# Mutating a nanobody against a Streptomyces CAP domain-containing protein

The target is a CAP domain-containing protein from Streptomyces, possibly just one domain of it.

Target sequence: MTPGAGAAGRSTADEYARRVVSLVNDHRRQAGCEPLRVDDRLTAAARAHAGDMASRGYYEHRSPEGRDGGDRITAAGYRWSRWAENIHKGPQGPQDAVTGWLGSATHEQIVTDCALTDTGVGVSLEPGGPWWVQDFAAGG

Starting nanobody, numbered sequentially like the target: QLQLVESGGGLVQAGGSLRLSCTASGSTSRMGWFRQGPGKEREFVAYINVGSGSTYYADSVKGRFTISRDNAKNTLYLQMNSLKSEDTAVYYCAASINAYYGDYVWGKGTRVTVSS

Here is the predicted structure of the unmutated complex.
């Protein structure tokens, strides 16, 4: 788990997450998609995965237990009919993280999937990272 | 192309049991059941993550339905116990094939009717 700053304050990780959403939505607009809406359940799932990758030292969509992003957003209470996840390890800021995804055909395809409607971003700033997770979904 | 074939539907008395089966023609990462009752939207029932074995259930079926999978036969099961009239629906098998993109492939469905 990657904690933020104080309970009422905003953390650097939270600021970075918001900037990722903004940059992704700018690209989606250029591609003709509606902007994604931030969903707290997707955000919780993304934060949990970013924190888990950092704390247990792996870099994959599946946790060591085999759980994927679809499982995490289900466990967070989001009833999805469609979901996707982009992960990235290493970029020091949100622009570099998003630029990395947009330079990869597979990741960019997810970003511009206009059928996705909701998103959440989690960032872990622990040493060895940062770890960036963006979850996407469309609800039933 | 992945194909899903359901079986096991039928007419059953309230309080009874029924077991649905779904065979997949290829590899899957997630398999599950959805249902659509008369005049209702399709709703989630249960799924299993093929790799981890983790299961998830809708609140309306917890404790009464059990999802399981036979990996060797590439077959998904839904054991439905203590059936109620509100369980009447067409039940659809669903599956997806990758771990980062969860768009489902759907079966044709199998009808379950629970009579009072």
């Amino acid at each position: 788990m990657t904690p933020g700053a104080g309970a009422a304050g905003r953390s650097t990780a939270d600021e970075y997450a918001r900037r990722v959403v903004s940059l992704v939505n700018d690209h989606r607009r250029q591609a003709g998609c509606e902007p994604l809406r931030v969903d707290d359940r997707l955000t919780a799932a993304a934060r949990a995965h970013a924190g888990d990758m950092a704390s247990r030292g792996y870099y994959e969509h599946r946790s060591p237990e085999g759980r994927d992003g679809g499982d995490r957003i289900t466990a967070a209470g989001y009833r999805w009919s469609r979901w996707a996840e982009n992960i990235h390890k290493g970029p020091q800021g949100p622009q570099d993280a998003v630029t990395g995804w947009l330079g990869s055909a597979t990741h960019e395809q997810i970003v511009t999937d206009c059928a996705l409607t909701d998103t959440g971003v989690g960032v872990s700033l622990e040493p060895g990272g940062p770890w960036w997770v963006q979850d996407f979904a469309a609800g039933g | 192309q992945l194909q899903l074939v359901e079986s096991g539907g039928g007419l059953v008395q309230a309080g009874g049991s029924l077991r649905l089966s779904c065979t997949a023609s290829g590899s899957t990462s997630r398999m599950g059941w959805f249902r659509q009752g008369p005049g209702k939207e399709r709703e989630f029932v249960a799924y299993i993550n093929v790799g981890s074995g983790s299961t998830y259930y809708a609140d309306s079926v917890k404790g009464r339905f059990t999802i399981s999978r036979d990996n060797a036969k590439n077959t998904l099961y839904l054991q439905m116990n203590s059936l109620k009239s509100e369980d009447t629906a067409v039940y659809y098998c669903a599956a997806s094939i990758n771990a980062y993109y969860g768009d489902y492939v759907w079966g044709k469905g199998t009808r379950v009717t629970v009579s009072s």

All structures and mutation effects here come from computational prediction, not from measurement.

## Y47L, N49S and Y56F

The binder's Tyr47 hydrogen-bonds to target Asp71, Thr74 and the Gly70 backbone, and its Asn49 to target Asp71 and the Gly66 backbone. Binder Tyr56 rests on target Asp71 and Thr74. What happens when they become leucine, serine and phenylalanine?

The combination is predicted to be severely damaging, and no reliable binding pose emerges. Lost hydrogen bonds around target Asp71 are a plausible cause, though no single mutation can be blamed.

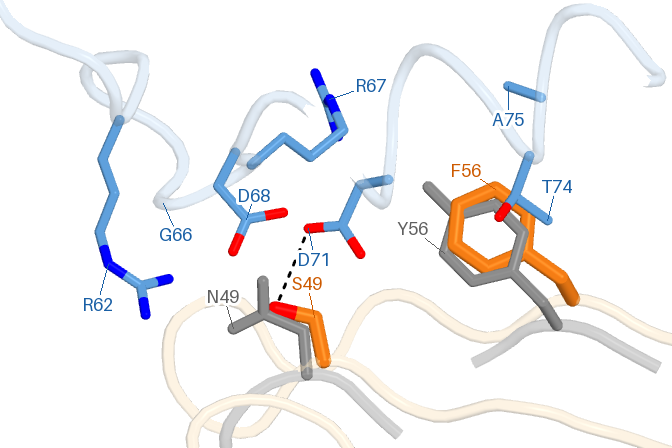
Y56F and N49S near target Gly66, Asp71 and Thr74, with old side chains gray, new ones orange and target residues blue. Here and below, any dashes link polar atoms that lie close in one sampled model; the discussion ignores those that don't recur across predictions.

## S54G, A99V and Y100F

Binder Ser54 grazes target Arg67, and binder Ala99 leans on target Arg62. The binder's Tyr100 lies against target His61, Thr106 and Ile110, pairing backbones with Glu85. How do glycine, valine and phenylalanine fare in their places?

They are predicted to be tolerated, without real gain, so the starting design stays. Gly54 makes no lasting contact, Val99 still meets target Arg62, and Phe100 loses only target Thr106. The ring and backbone at position 100 seem to matter more than the hydroxyl.

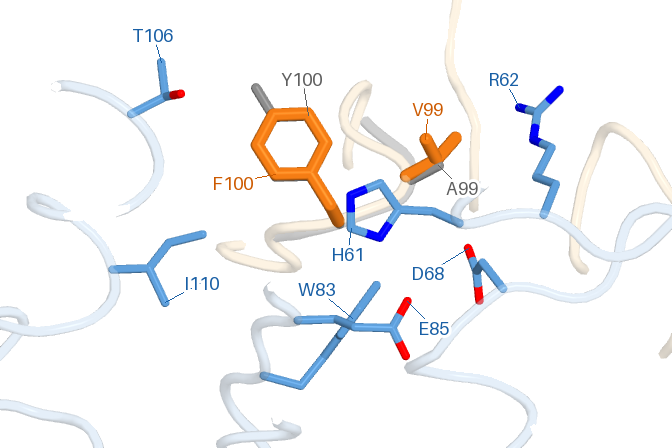
Y100F and A99V beside target His61, Arg62, Glu85, Thr106 and Ile110.

## S29D, Y101R and Y104L

Binder Ser29 brushes target Arg62, binder Tyr101 touches target Ala84 and hydrogen-bonds to Asp113, and binder Tyr104 sits against target Trp80. What follows from substituting aspartate, arginine and leucine?

This variant is predicted to be highly damaging. The nanobody cannot be placed with confidence, so contacts do not reveal which mutation is responsible.

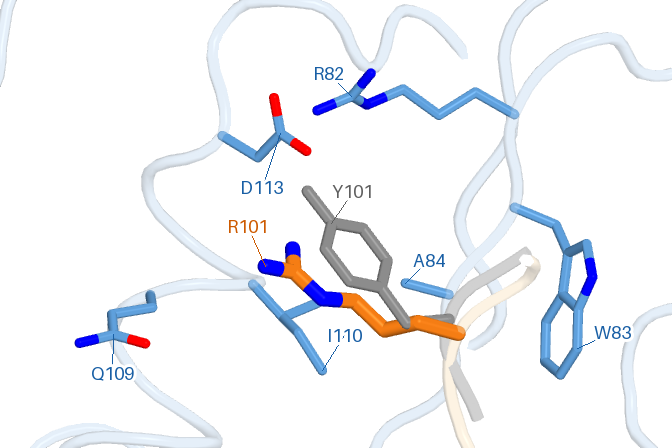
Y101R among target Arg82, Ala84, Ile110 and Asp113.

## S54Y

Binder Ser54 only just reaches target Arg67. Does a much larger tyrosine make a difference?

The mutation is predicted to be neutral and is not kept. Tyr54 lies against target Arg67, and binder Tyr47 gains a hydrogen bond to the target's Asp71 backbone. Added contact evidently need not improve a design.

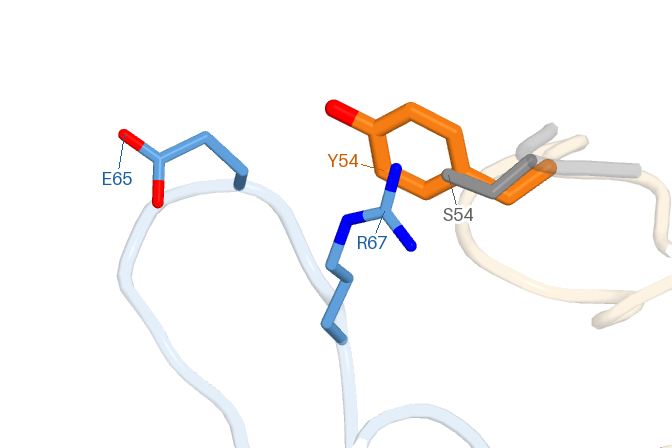
S54Y next to target Glu65 and Arg67.

## R30W

Binder Arg30 forms salt bridges with target Asp68 and Asp71 and rests on Trp80. What does tryptophan do here?

It is predicted to be very damaging, leaving no dependable pose. This mutation stands alone, so position 30 clearly matters. A bulky, uncharged ring probably fits poorly and leaves the target's aspartates without their positive partner.

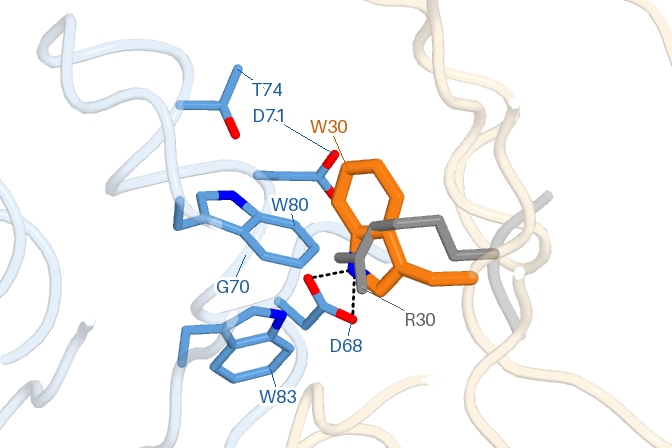
R30W with target Asp68, Asp71 and Trp80.

## S29N and N98D

Binder Ser29 skims target Arg62, while binder Asn98 has no consistent partner. How does the design respond to asparagine at 29 and aspartate at 98?

The pair is predicted to be advantageous and gives the best design so far. Asn29 hydrogen-bonds to target Arg62 and Asp68, and Asp98 lightly touches target Asp68 and Trp83, although binder Tyr47 loses its bond to the target's Gly70 backbone. The reach of the new amide is the likelier source of the gain, but this variant does not separate the mutations.

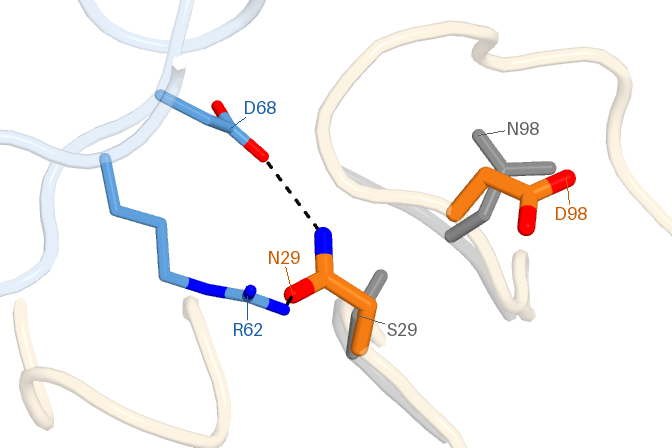
S29N and N98D near target Arg62 and Asp68.

## Y101R

In the best design so far, binder Tyr101 hydrogen-bonds to target Arg82 and Asp113 and contacts Ala84 and Ile110. What is the effect of arginine by itself?

Arginine is predicted to be advantageous and is carried forward. It stays against target Ala84 but sits near the similarly charged Arg82, so these contacts do not explain the gain. The earlier setback involving Y101R may reflect its companion mutations or the different background.

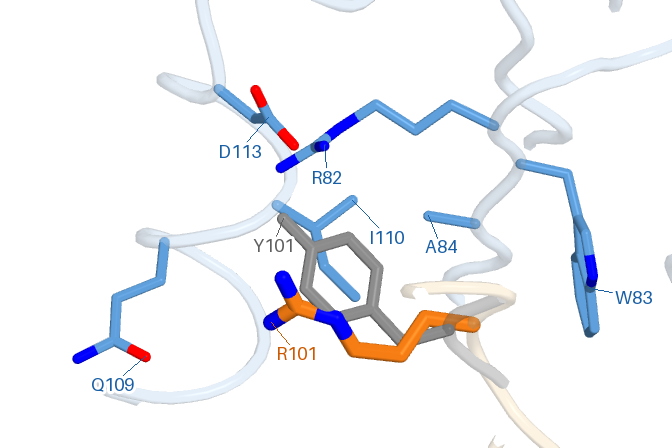
Y101R alongside target Arg82, Ala84 and Asp113.

## R30K, S96T and A99S

Binder Arg30 pairs with target Asp68 and Asp71 beside Trp80. Binder Ser96 has no stable contact, and binder Ala99 meets target Arg62. What comes of changing them to lysine, threonine and serine?

Together they are predicted to be advantageous, and all three are kept. Lys30 preserves the salt bridges and the contact with target Trp80 while adding Gly70. Thr96 reaches target Trp80, and Ser99 remains against target Arg62. A snugger fit with the charge retained may explain the shared gain.

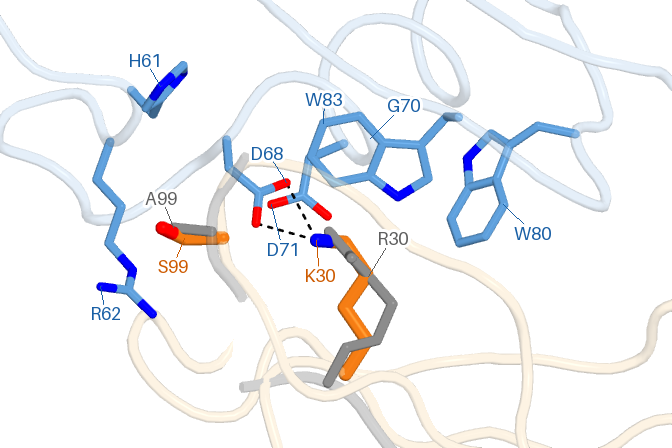
R30K and A99S with target Arg62, Asp68, Gly70, Asp71 and Trp80.

## N29Y, K30R and S99H

Binder Asn29 hydrogen-bonds to target Arg62 and Asp68, binder Lys30 bridges target Asp68 and Asp71, and binder Ser99 touches target Arg62. How do tyrosine, arginine and histidine compare?

The set is predicted to be strongly damaging, with no trustworthy pose. Since earlier designs accommodate Arg30, the likelier trouble is the loss of Asn29's bonds or crowding by the new rings around target Arg62.

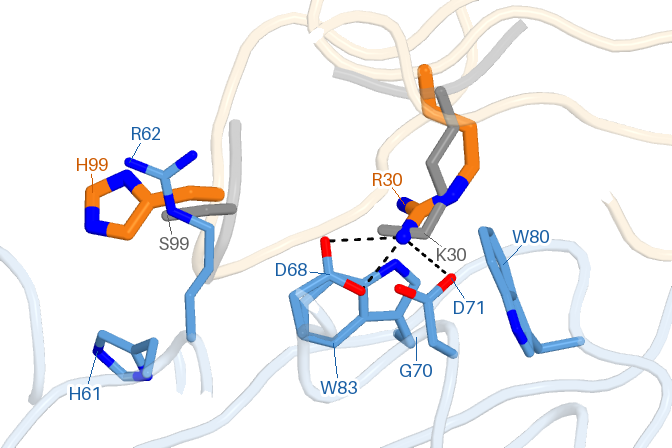
K30R and S99H near target Arg62, Asp68 and Asp71.

## S99A and R101T

Binder Ser99 lies against target Arg62. Binder Arg101, still by target Ala84 and Arg82, now also forms a salt bridge with target Asp113. What if they become alanine and threonine?

These mutations are predicted to be severely damaging, and the complex has no convincing arrangement. Ala99 is present in earlier designs, which points toward Thr101: it is short, uncharged and unable to replace the salt bridge.

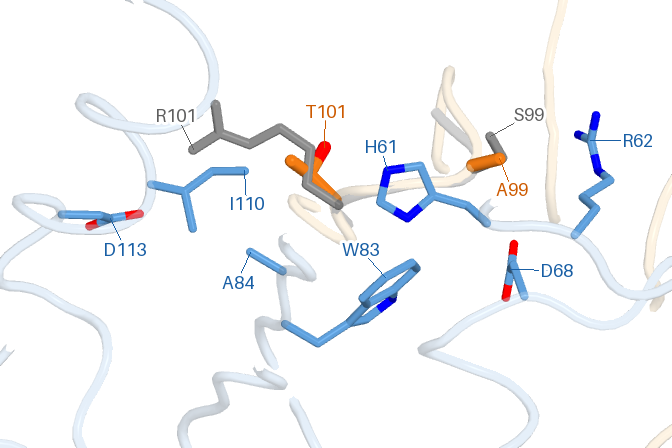
S99A and R101T beside target Arg62, Ala84 and Asp113.

## N29S and Y56F

Binder Asn29 bonds to target Arg62 and Asp68, and binder Tyr56 covers target Asp71 and Thr74. Where do serine and phenylalanine leave the design?

The change is predicted to be damaging and is dropped. Phe56 keeps the tyrosine's contacts, whereas Ser29 hardly reaches target Arg62 and Asp68. The missing hydrogen bonds probably account for the decline, though a cost from Y56F is possible.

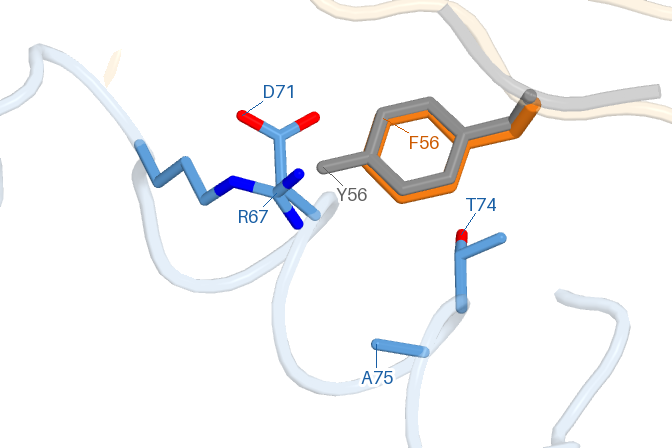
Y56F near target Asp71 and Thr74.

## G102D

The backbone of binder Gly102 hydrogen-bonds to that of target Trp83. What does adding an aspartate side chain do?

This single mutation is predicted to be highly damaging, and no reliable pose remains. Where the backbones run so close, there may be little room for a side chain, or the loop may need glycine's flexibility.

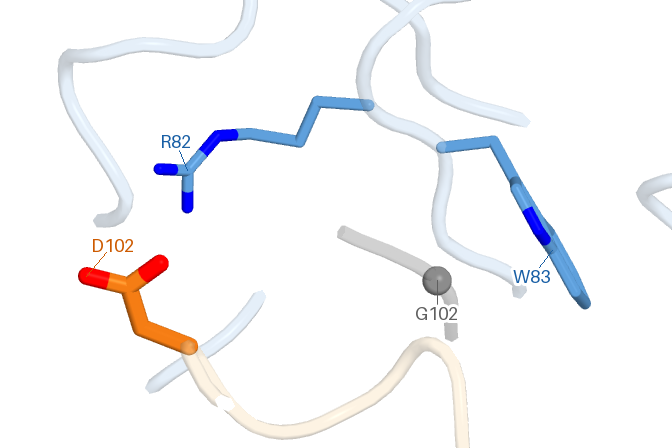
G102D, overlaid on the earlier design's pose, with target Arg82 and Trp83.

## K30R, D98E and Y104P

Binder Lys30 engages target Asp68, Gly70, Asp71 and Trp80. Binder Asp98 grazes target Trp83, and binder Tyr104 rests on target Trp80. How do arginine, glutamate and proline perform?

The trio is predicted to be very damaging. Arg30 retains the salt bridges but loses target Gly70, Glu98 finds no lasting partner, and Pro104 merely brushes target Ser81. Neither Pro104 nor binder Thr96 contacts target Trp80, suggesting that poorer packing there, perhaps with a loop distorted by proline, drives the loss.

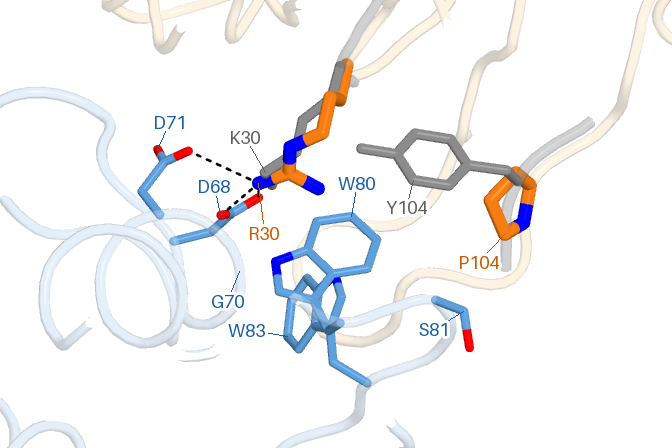
K30R and Y104P among target Asp68, Asp71, Trp80 and Ser81.

## Y47F and Y100E

Binder Tyr47 hydrogen-bonds to target Asp71 and Thr74, while binder Tyr100 nestles against target His61, Thr106 and Ile110. What results from phenylalanine at 47 and glutamate at 100?

The variant is predicted to be strongly damaging and has no clear binding pose. Either mutation could be responsible: Phe47 lacks the bonding hydroxyl, and Glu100 brings a charge to a partly nonpolar patch.

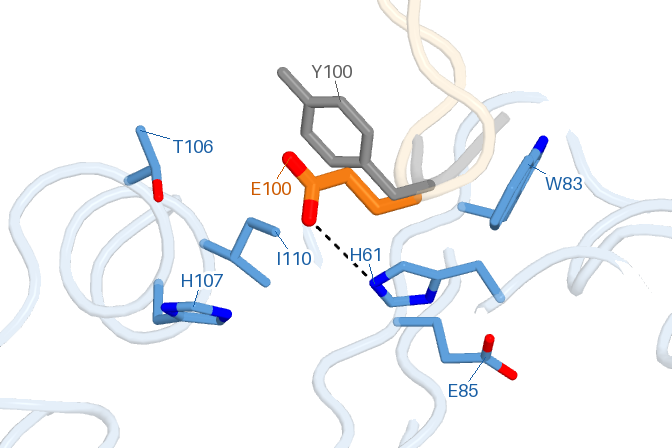
Y100E with target His61, Glu85, Thr106 and Ile110.

## G51Y and I97L

Neither Gly51 nor Ile97 of the binder contacts the target consistently. Do tyrosine and leucine change anything?

They are predicted to be advantageous, and both are kept. Tyr51 settles against target Arg62 and Gly66, while Leu97 still has no regular partner. The added ring contact is the likelier reason, although leucine could help indirectly.

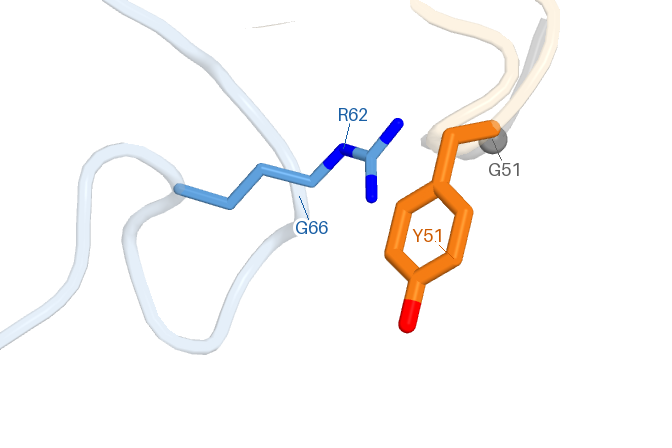
G51Y beside target Arg62 and Gly66.

## The resulting design and what the target wants

The best design overall carries S29N, R30K, G51Y, S96T, I97L, N98D, A99S and Y101R. Together these are predicted to be highly advantageous over the start, and the interface is modelled with confidence.

Final sequence: QLQLVESGGGLVQAGGSLRLSCTASGSTNKMGWFRQGPGKEREFVAYINVYSGSTYYADSVKGRFTISRDNAKNTLYLQMNSLKSEDTAVYYCAATLDSYRGDYVWGKGTRVTVSS

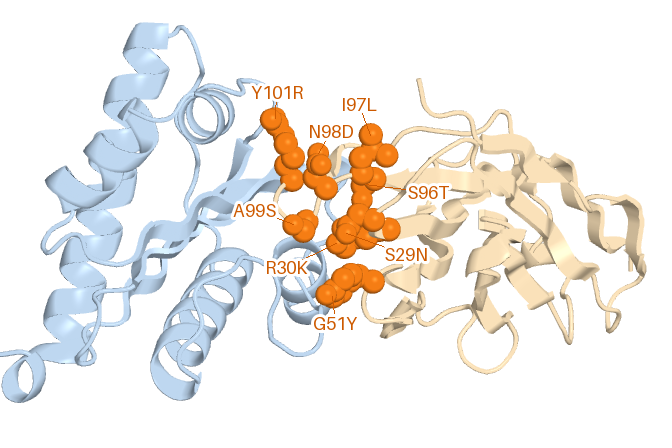
The final complex, with the target pale blue, the binder pale orange and side chains that differ from the start as orange spheres.

The predictions favor positive and polar partners for target Asp68 and Asp71. On the binder, that means a positive charge at 30, lysine in the best design, and asparagine at 29. Binder Tyr47 and Asn49 extend this network, though neither is tested alone. A tyrosine at binder position 51 appears useful against target Arg62 and Gly66, while position 54 accepts both small and large residues.

Along the binder's long loop, the predictions favor an aromatic ring at 100, arginine at 101 and glycine at 102, with the backbone paired to target Trp83 and Glu85. Binder Thr96 and Tyr104 cover target Trp80, and binder Asp103, never mutated, forms a salt bridge with target Arg82.

The clearest things to avoid in the binder are tryptophan at 30 and aspartate at 102. With less certainty, because the mutations come in groups, the predictions also disfavor removing the hydroxyl at 47, placing rings at 29 and 99, introducing glutamate at 100 or threonine at 101, and giving up the ring at 104.